# Nanobody changes against a Nocardia DUF2277 domain-containing protein

The target, a DUF2277 domain-containing protein from Nocardia: MRDNITLLRGLEPAATEQEIYAAALQYVRTVGGVSGLSTATKAAVDKAVTAIAAATTQLLADLPSHPTPSAADSPLRTGSD

The starting nanobody (the binder), numbered sequentially: EVQLVESGGGVVQPGGSLRLSCVASRIDIANSVIAWYRQTPGNQRDWLATITASGYTLYADSVKGRFTVSRDNAKNTVYLQMNSLRPEDTALYYCRDLFRDYWGQGTLVTVSS

Predicted structure:
Amino acid sequence: MRDNITLLRGLEPAATEQEIYAAALQYVRTVGGVSGLSTATKAAVDKAVTAIAAATTQLLADLPSHPTPSAADSPLRTGSD
Amino acid sequence: EVQLVESGGGVVQPGGSLRLSCVASRIDIANSVIAWYRQTPGNQRDWLATITASGYTLYADSVKGRFTVSRDNAKNTVYLQMNSLRPEDTALYYCRDLFRDYWGQGTLVTVSS
Repeated sequence: MRDNITLLRGLEPAATEQEIYAAALQYVRTVGGVSGLSTATKAAVDKAVTAIAAATTQLLADLPSHPTPSAADSPLRTGSD
Repeated sequence: EVQLVESGGGVVQPGGSLRLSCVASRIDIANSVIAWYRQTPGNQRDWLATITASGYTLYADSVKGRFTVSRDNAKNTVYLQMNSLRPEDTALYYCRDLFRDYWGQGTLVTVSS
């Protein structure tokens, strides 16, 4: 499984909603111990992921500009995806 | 094991519409996070849309207002409705289970220039 928790600040083009969502999902999966979704877990997981993605979006909007890493330096944007 | 199969691709005129299907086996689509991507030769796969297990949807700016992702749990299928197609929408289209990190094999969409 690719590591979606990675540097999103300063990407060109800017981090997409998907990249932010994927990082939030990986966080929730890891700390919640959720190996798969079920009818019993999906609402709690979606609620948590939505809240974390929103906070992450706000964080990236609020942080000062950062020297841009190359897209080739992000595991989310390599050609080996 | 888990399998995602895309279908519905074909040749369409600019301005036309297509609906793609992503049929899942051995997983319950109602409990899956499914995303659509497309790829042109020599380029990375571009994310288009995601539908979460609870039905929340996300769209890339490039397709907002033209593409709609939806799900039919009874058929274990996720759809991508593509309207107002343009030549730049020509690509190989994939669905992906984000939680399990499985990809389908792709379905080709060609919009004639």

However plausible they look, all structures and binding effects here are computed, not measured.

## The surface around target Tyr21

Round 1 tries p.Tyr59Phe + p.Phe99Tyr, and predicted binding is about unchanged. Binder Tyr59, in CDR2, only grazes target Glu17, whereas Phe99, in CDR3, lies against target Leu25, Arg29 and Val34 through Leu37. Both changes keep an aromatic ring, but the variant cannot be placed reliably, so its contacts are unknown. The starting design remains the incumbent, the best so far.

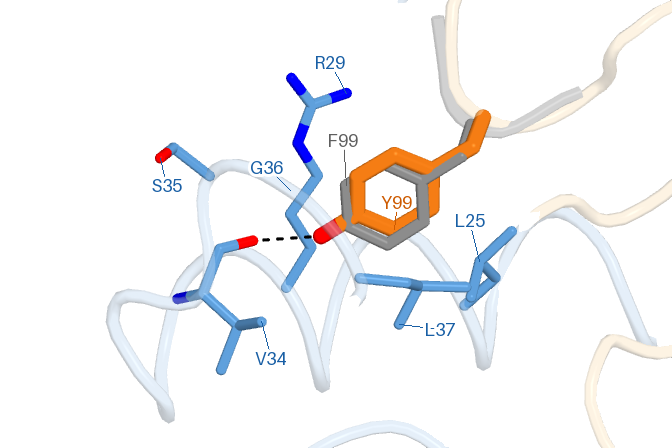
p.Phe99Tyr beside target Leu25, Arg29 and Val34 through Leu37, with the old side chain gray, the new one orange and target residues blue. These views use one predicted model apiece and draw its polar contacts as dashes; the discussion ignores those that don't recur across predictions.

In round 2, p.Val33Thr is predicted to be harmful and is dropped. Binder Val33, in CDR1, rests against target Tyr21. Threonine has nearly the same shape but replaces a methyl with a hydroxyl. The variant has no dependable pose, though the loss suggests that this spot beside an aromatic ring prefers a nonpolar group.

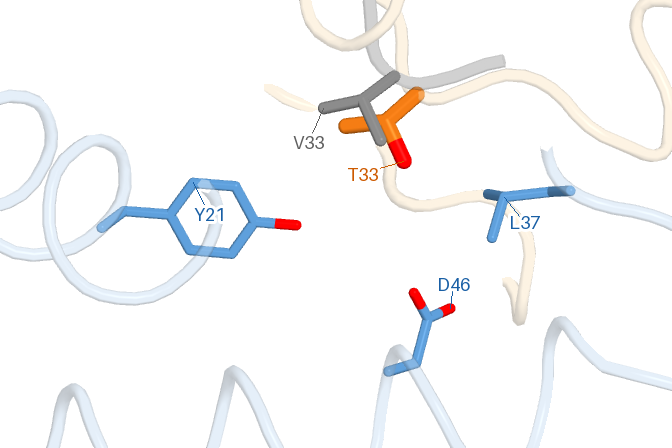
p.Val33Thr with target Tyr21, Leu37 and Asp46.

Round 3 brings p.Tyr56Ser + p.Leu58Met, which ranks better and becomes the incumbent. Neither residue at CDR2 position 56 holds a steady target contact. Binder Leu58 touches target Tyr21, and the longer, more flexible methionine also reaches Glu17. Binder framework residue Gln44 gains a hydrogen bond to the backbone of target Thr78. Methionine's reach may explain the gain, but the two changes are not tested separately.

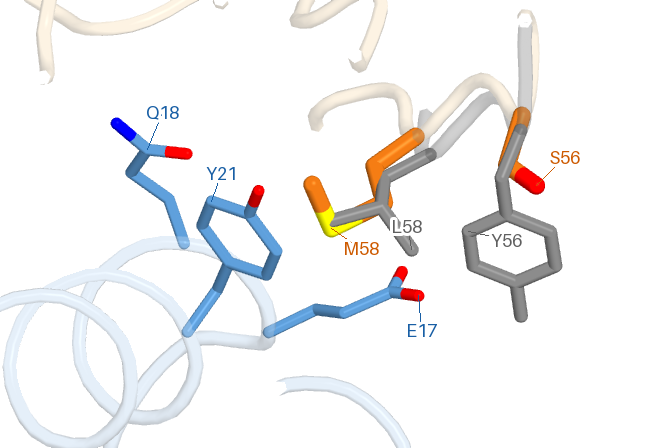
p.Tyr56Ser + p.Leu58Met with target Glu17, Gln18 and Tyr21.

## Contacts across the CDR loops

With p.Thr50Gly + p.Ser54Arg in round 4, computed binding goes down sharply, and the pair is discarded. In the incumbent's CDR2, Thr50 hydrogen-bonds to target Gln18 and Ser54 to target Asp46. Both hydroxyls disappear, and no trustworthy pose emerges. Arginine could in principle pair with aspartate, but may be too long for a place that serine already spans. Either change could be responsible.

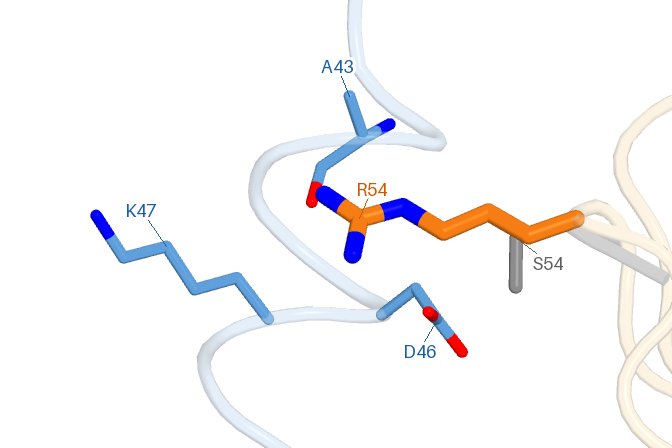
p.Ser54Arg laid onto the earlier design's pose, with target Ala43, Asp46 and Lys47.

Round 5 tests p.Phe99Gly + p.Asp101Gly, which is expected to reduce affinity greatly and is set aside. Binder Phe99 covers the patch around target Leu25, Arg29 and Leu37, while Asp101 touches target Met1. The variant's position is unresolved. Glycines offer no side chain for packing and may also loosen CDR3.

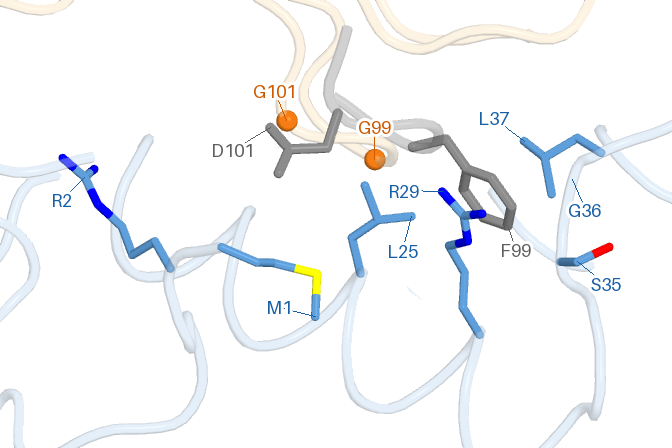
p.Phe99Gly + p.Asp101Gly with target Met1, Arg2, Leu25, Arg29 and Leu37.

At the same positions, round 6's p.Phe99Tyr + p.Asp101Asn is predicted to be harmless, though no improvement, so the incumbent stays. Binder Tyr99 keeps most of phenylalanine's contacts and hydrogen-bonds to the backbone of target Val34. Asn101 leaves target Met1 and only brushes Arg2 and Asp81. Binder Leu98 gains contact with target Ala22, while Gln44 loses its hydrogen bond. These gains and losses may cancel.

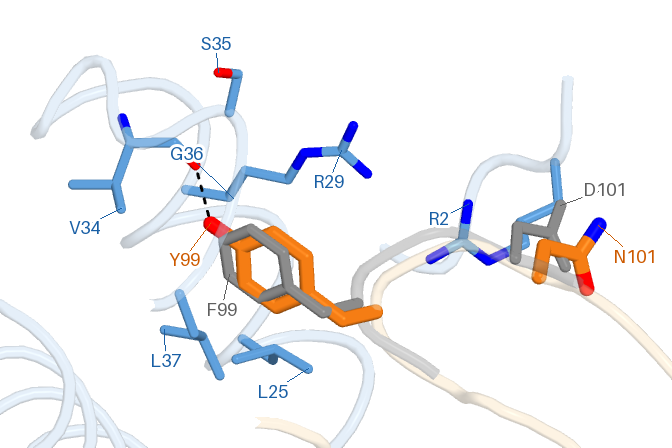
p.Phe99Tyr + p.Asp101Asn with target Arg2, Leu25, Arg29 and Val34 through Leu37.

Round 7, p.Asn31Gly + p.Leu98Ala, ranks far worse and is not kept. Binder Asn31, in CDR1, lies against target Leu37 and Ser38 and hydrogen-bonds to Thr39 and Lys42. Binder Leu98, in CDR3, meets target Tyr21. Trimming both probably removes polar and nonpolar support at once, although the variant is too uncertainly placed to show this.

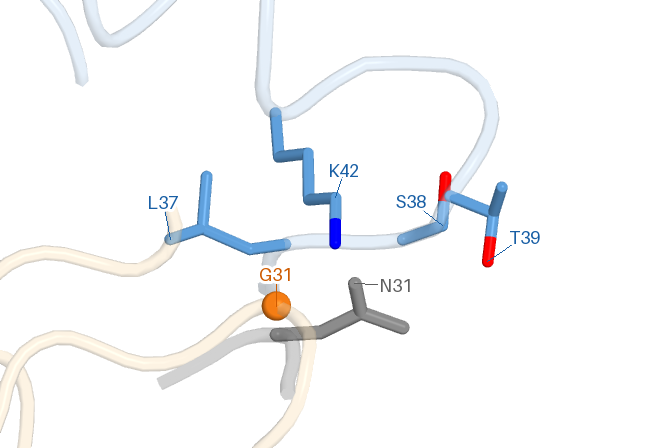
p.Asn31Gly laid onto the earlier design's pose, with target Leu37, Ser38, Thr39 and Lys42.

## CDR2 beside target Lys42 and Asp46

In round 8, p.Ser54Thr + p.Ser56Asn is expected to enhance affinity, and both changes are carried forward. Binder Thr54 preserves serine's hydrogen bond to target Asp46 and, with its extra methyl, also nestles against Lys42 and Asp46. Asn56 gives a previously idle position a hydrogen bond to the same aspartate. Short, neutral donors seem to suit this carboxylate, and the pair comes out ahead even though binder Gln44 loses its bond to target Thr78.

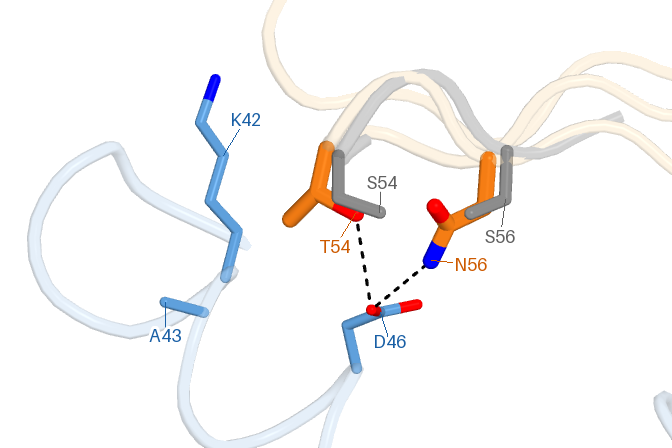
p.Ser54Thr + p.Ser56Asn with target Lys42, Ala43 and Asp46.

Computed binding goes down with p.Ala53Tyr in round 9, so alanine stays. Binder Ala53 sits against target Lys42 and hydrogen-bonds to it through the backbone. Tyrosine extends to target Leu37 and Asp46, bonding to the latter's backbone, but the bond to Lys42 is gone. Binder Leu98 gains target Gln18, while binder Gln44, Thr54 and Phe99 each lose a contact. The bulky ring appears to shift the wider fit.

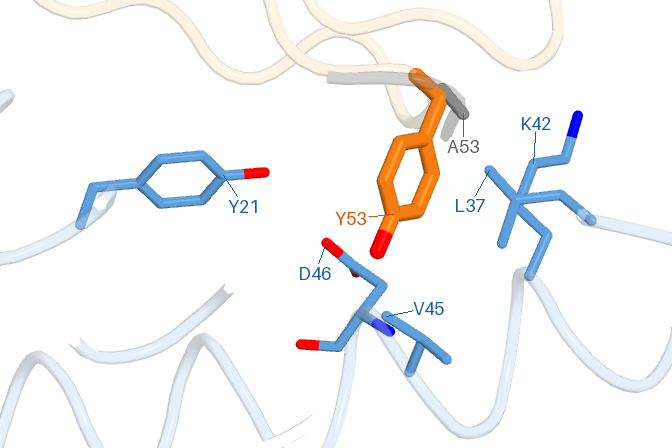
p.Ala53Tyr with target Tyr21, Leu37, Lys42, Val45 and Asp46.

## The patch around target Leu37

Round 10 makes the single change p.Phe99Leu, which is predicted to be helpful and joins the incumbent. Binder Leu99 retains target Arg29 and Leu37 but gives up Leu25, Ser35, Gly36 and the backbone hydrogen bond to Arg29. Binder framework residue Arg71 also comes near the like charge of target Lys42. The contacts do not explain the gain, though a smaller aliphatic side chain may fit with less strain.

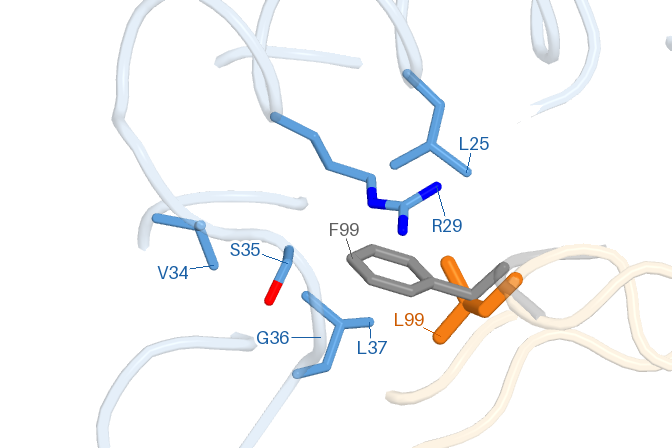
p.Phe99Leu with target Leu25, Arg29 and Val34 through Leu37.

Round 11's p.Asn31Gln + p.Ala35Arg is predicted to be very harmful and is abandoned. In CDR1, Asn31 touches target Leu37 and Ser38 and hydrogen-bonds to Lys42, while Ala35 only skims target Gln18. No reliable pose is available. Glutamine may overshoot asparagine's partners, or arginine may force bulk and charge into a small space.

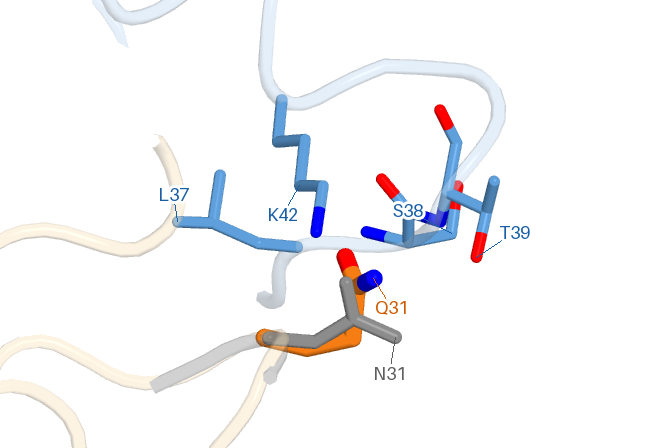
p.Asn31Gln laid onto the earlier design's pose, with target Leu37, Ser38, Thr39 and Lys42.

For round 12, p.Tyr59Asn + p.Leu99Ile ranks about level with the incumbent, which stands. Binder position 59 remains at the fringe of target Glu17. Ile99 keeps target Arg29 and Leu37, and recovers Leu25 and the backbone bond to Arg29. Binder Leu98 gains contact with target Tyr21. Another aliphatic residue of leucine's size thus seems acceptable, with no predicted reward for the added contacts.

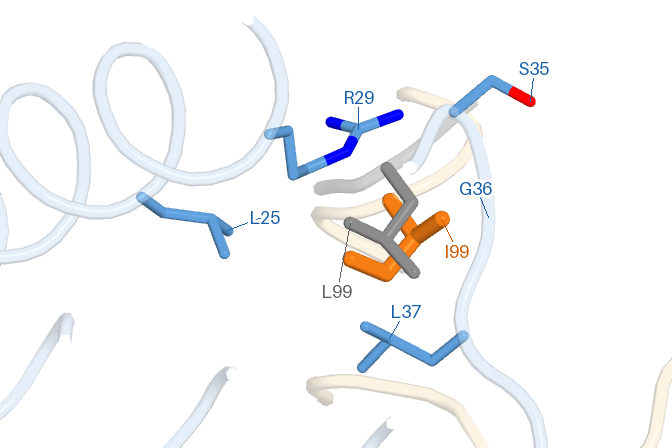
p.Leu99Ile with target Leu25, Arg29 and Ser35 through Leu37.

Round 13 combines p.Ala53Val + p.Leu99Arg, and computed binding goes down steeply, so neither is retained. The variant cannot be positioned with confidence. Valine may crowd binder Ala53's close approach to target Lys42, while arginine would put a positive charge where Leu99 meets target Arg29 and Leu37. The round cannot apportion the loss.

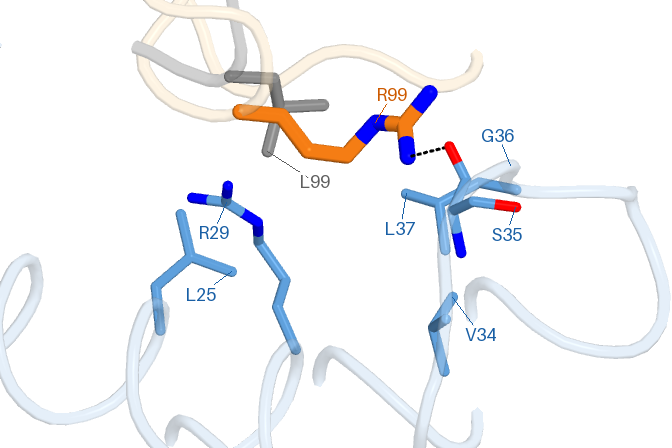
p.Leu99Arg with target Leu25, Arg29 and Val34 through Leu37.

## CDR3, CDR1 and the ends of the target

In round 14, p.Arg96His ranks better and is adopted. Binder Arg96, in CDR3, lies near target Arg2, positive against positive. The mostly neutral histidine only lightly touches target Leu76. Elsewhere, binder Arg45 gains contact with target Gly79, Trp47 with target Glu17, and Thr50 with target Gln18. Relief of repulsion plausibly lets the surfaces settle together.

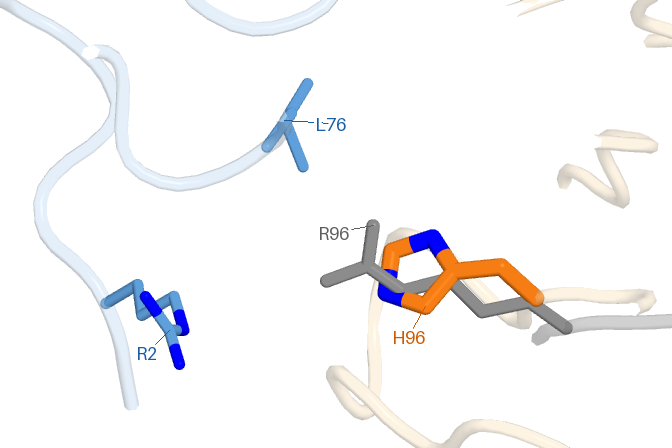
p.Arg96His with target Arg2 and Leu76.

Round 15 tries p.Ala30Gly + p.Val33Phe, which is expected to reduce affinity and is dropped. Binder Gly30 keeps the backbone hydrogen bond to target Lys42. Phe33 reaches beyond target Tyr21 to Leu25 and Leu37. Binder Thr52 gains a bond to target Asp46 and Leu99 gains target Leu25, but Leu98 loses target Tyr21. The ring may displace that leucine, or glycine may make CDR1 too flexible.

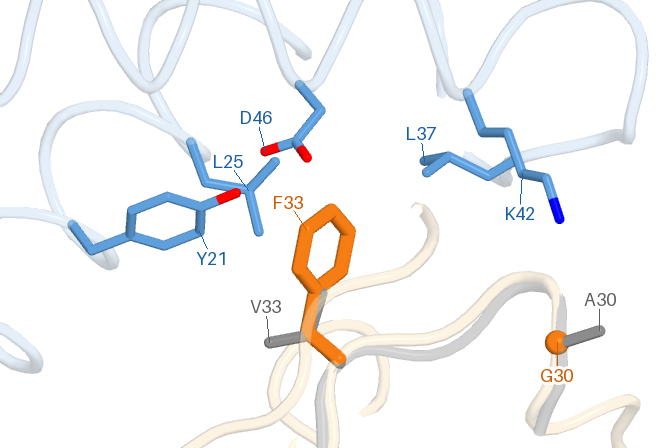
p.Ala30Gly + p.Val33Phe with target Tyr21, Leu25, Leu37, Lys42 and Asp46.

Round 16, p.Leu99Tyr, ranks worse, and leucine stays. Binder Tyr99 spreads from target Arg29 and Leu37 onto Leu25, Ser35 and Gly36, hydrogen-bonding to Arg29 and to the backbone of Val34 through Gly36. Binder Arg71 is also no longer near target Lys42. These apparent advantages leave the loss unexplained, but it agrees with round 10, where leucine also outranks an aromatic ring.

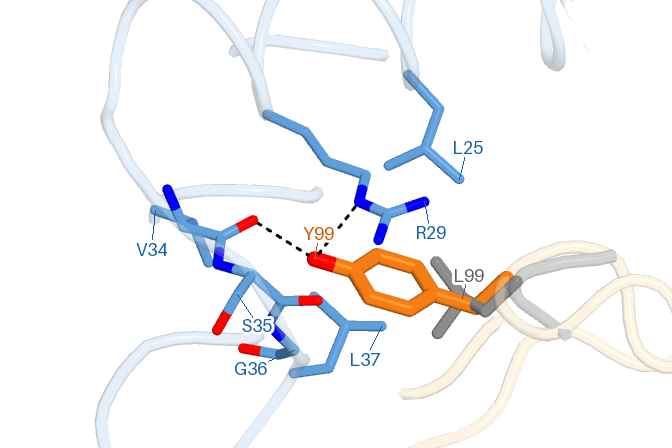
p.Leu99Tyr with target Leu25, Arg29 and Val34 through Leu37.

With p.Asp101Met in round 17, predicted affinity holds about steady, and the incumbent is kept. Binder Asp101 forms a salt bridge with target Arg2. Methionine gives that up but lies against target Arg2, Asn4, Pro75 and Leu76. Binder Tyr37 and Trp103 also reach target Leu76, and Leu99 reaches target Leu25. Broader packing may offset the lost charge pair.

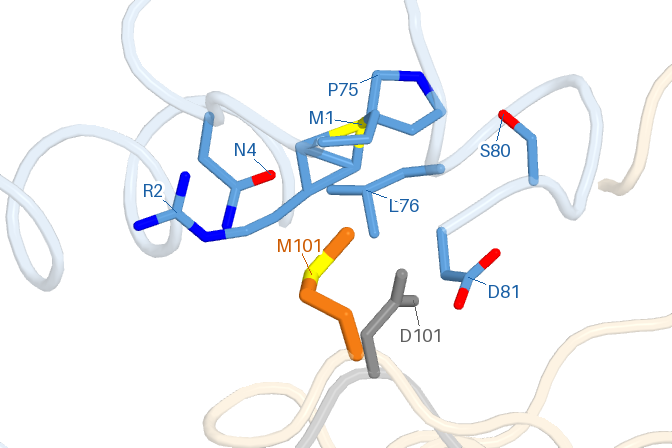
p.Asp101Met with target Arg2, Asn4, Pro75 and Leu76.

## The interface as a whole

The best design is the incumbent from round 14, carrying p.Ser54Thr + p.Tyr56Asn + p.Leu58Met + p.Arg96His + p.Phe99Leu. It ranks far better than the start, and its predicted interface is moderately confident.

Its sequence: EVQLVESGGGVVQPGGSLRLSCVASRIDIANSVIAWYRQTPGNQRDWLATITATGNTMYADSVKGRFTVSRDNAKNTVYLQMNSLRPEDTALYYCHDLLRDYWGQGTLVTVSS

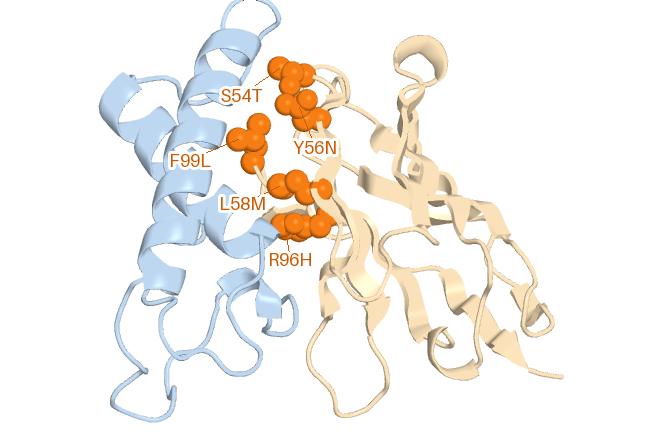
The final complex, with the target pale blue, the binder pale orange and side chains that differ from the start as orange spheres.

The predictions favor moderately sized nonpolar side chains around target Tyr21, supplied by binder Val33, Met58 and Leu98. Against target Arg29 and Leu37, they prefer leucine at binder position 99 to an aromatic ring, with isoleucine apparently comparable.

On the polar side, they favor short, neutral hydrogen-bonding residues: binder Thr54 and Asn56 for target Asp46, Asn31 for target Lys42, and Thr50 for target Gln18, where binder Trp47 also rests. Much of this evidence comes from paired changes. Binder Ala53 is best left small, while positions 59 and 101 appear more forgiving.

The predictions argue against arginine at binder position 96 near target Arg2, a hydroxyl at 33, bulk at 53 and, less certainly, stripping contact residues down to glycine. Extra contacts alone do not ensure better predicted binding to this target.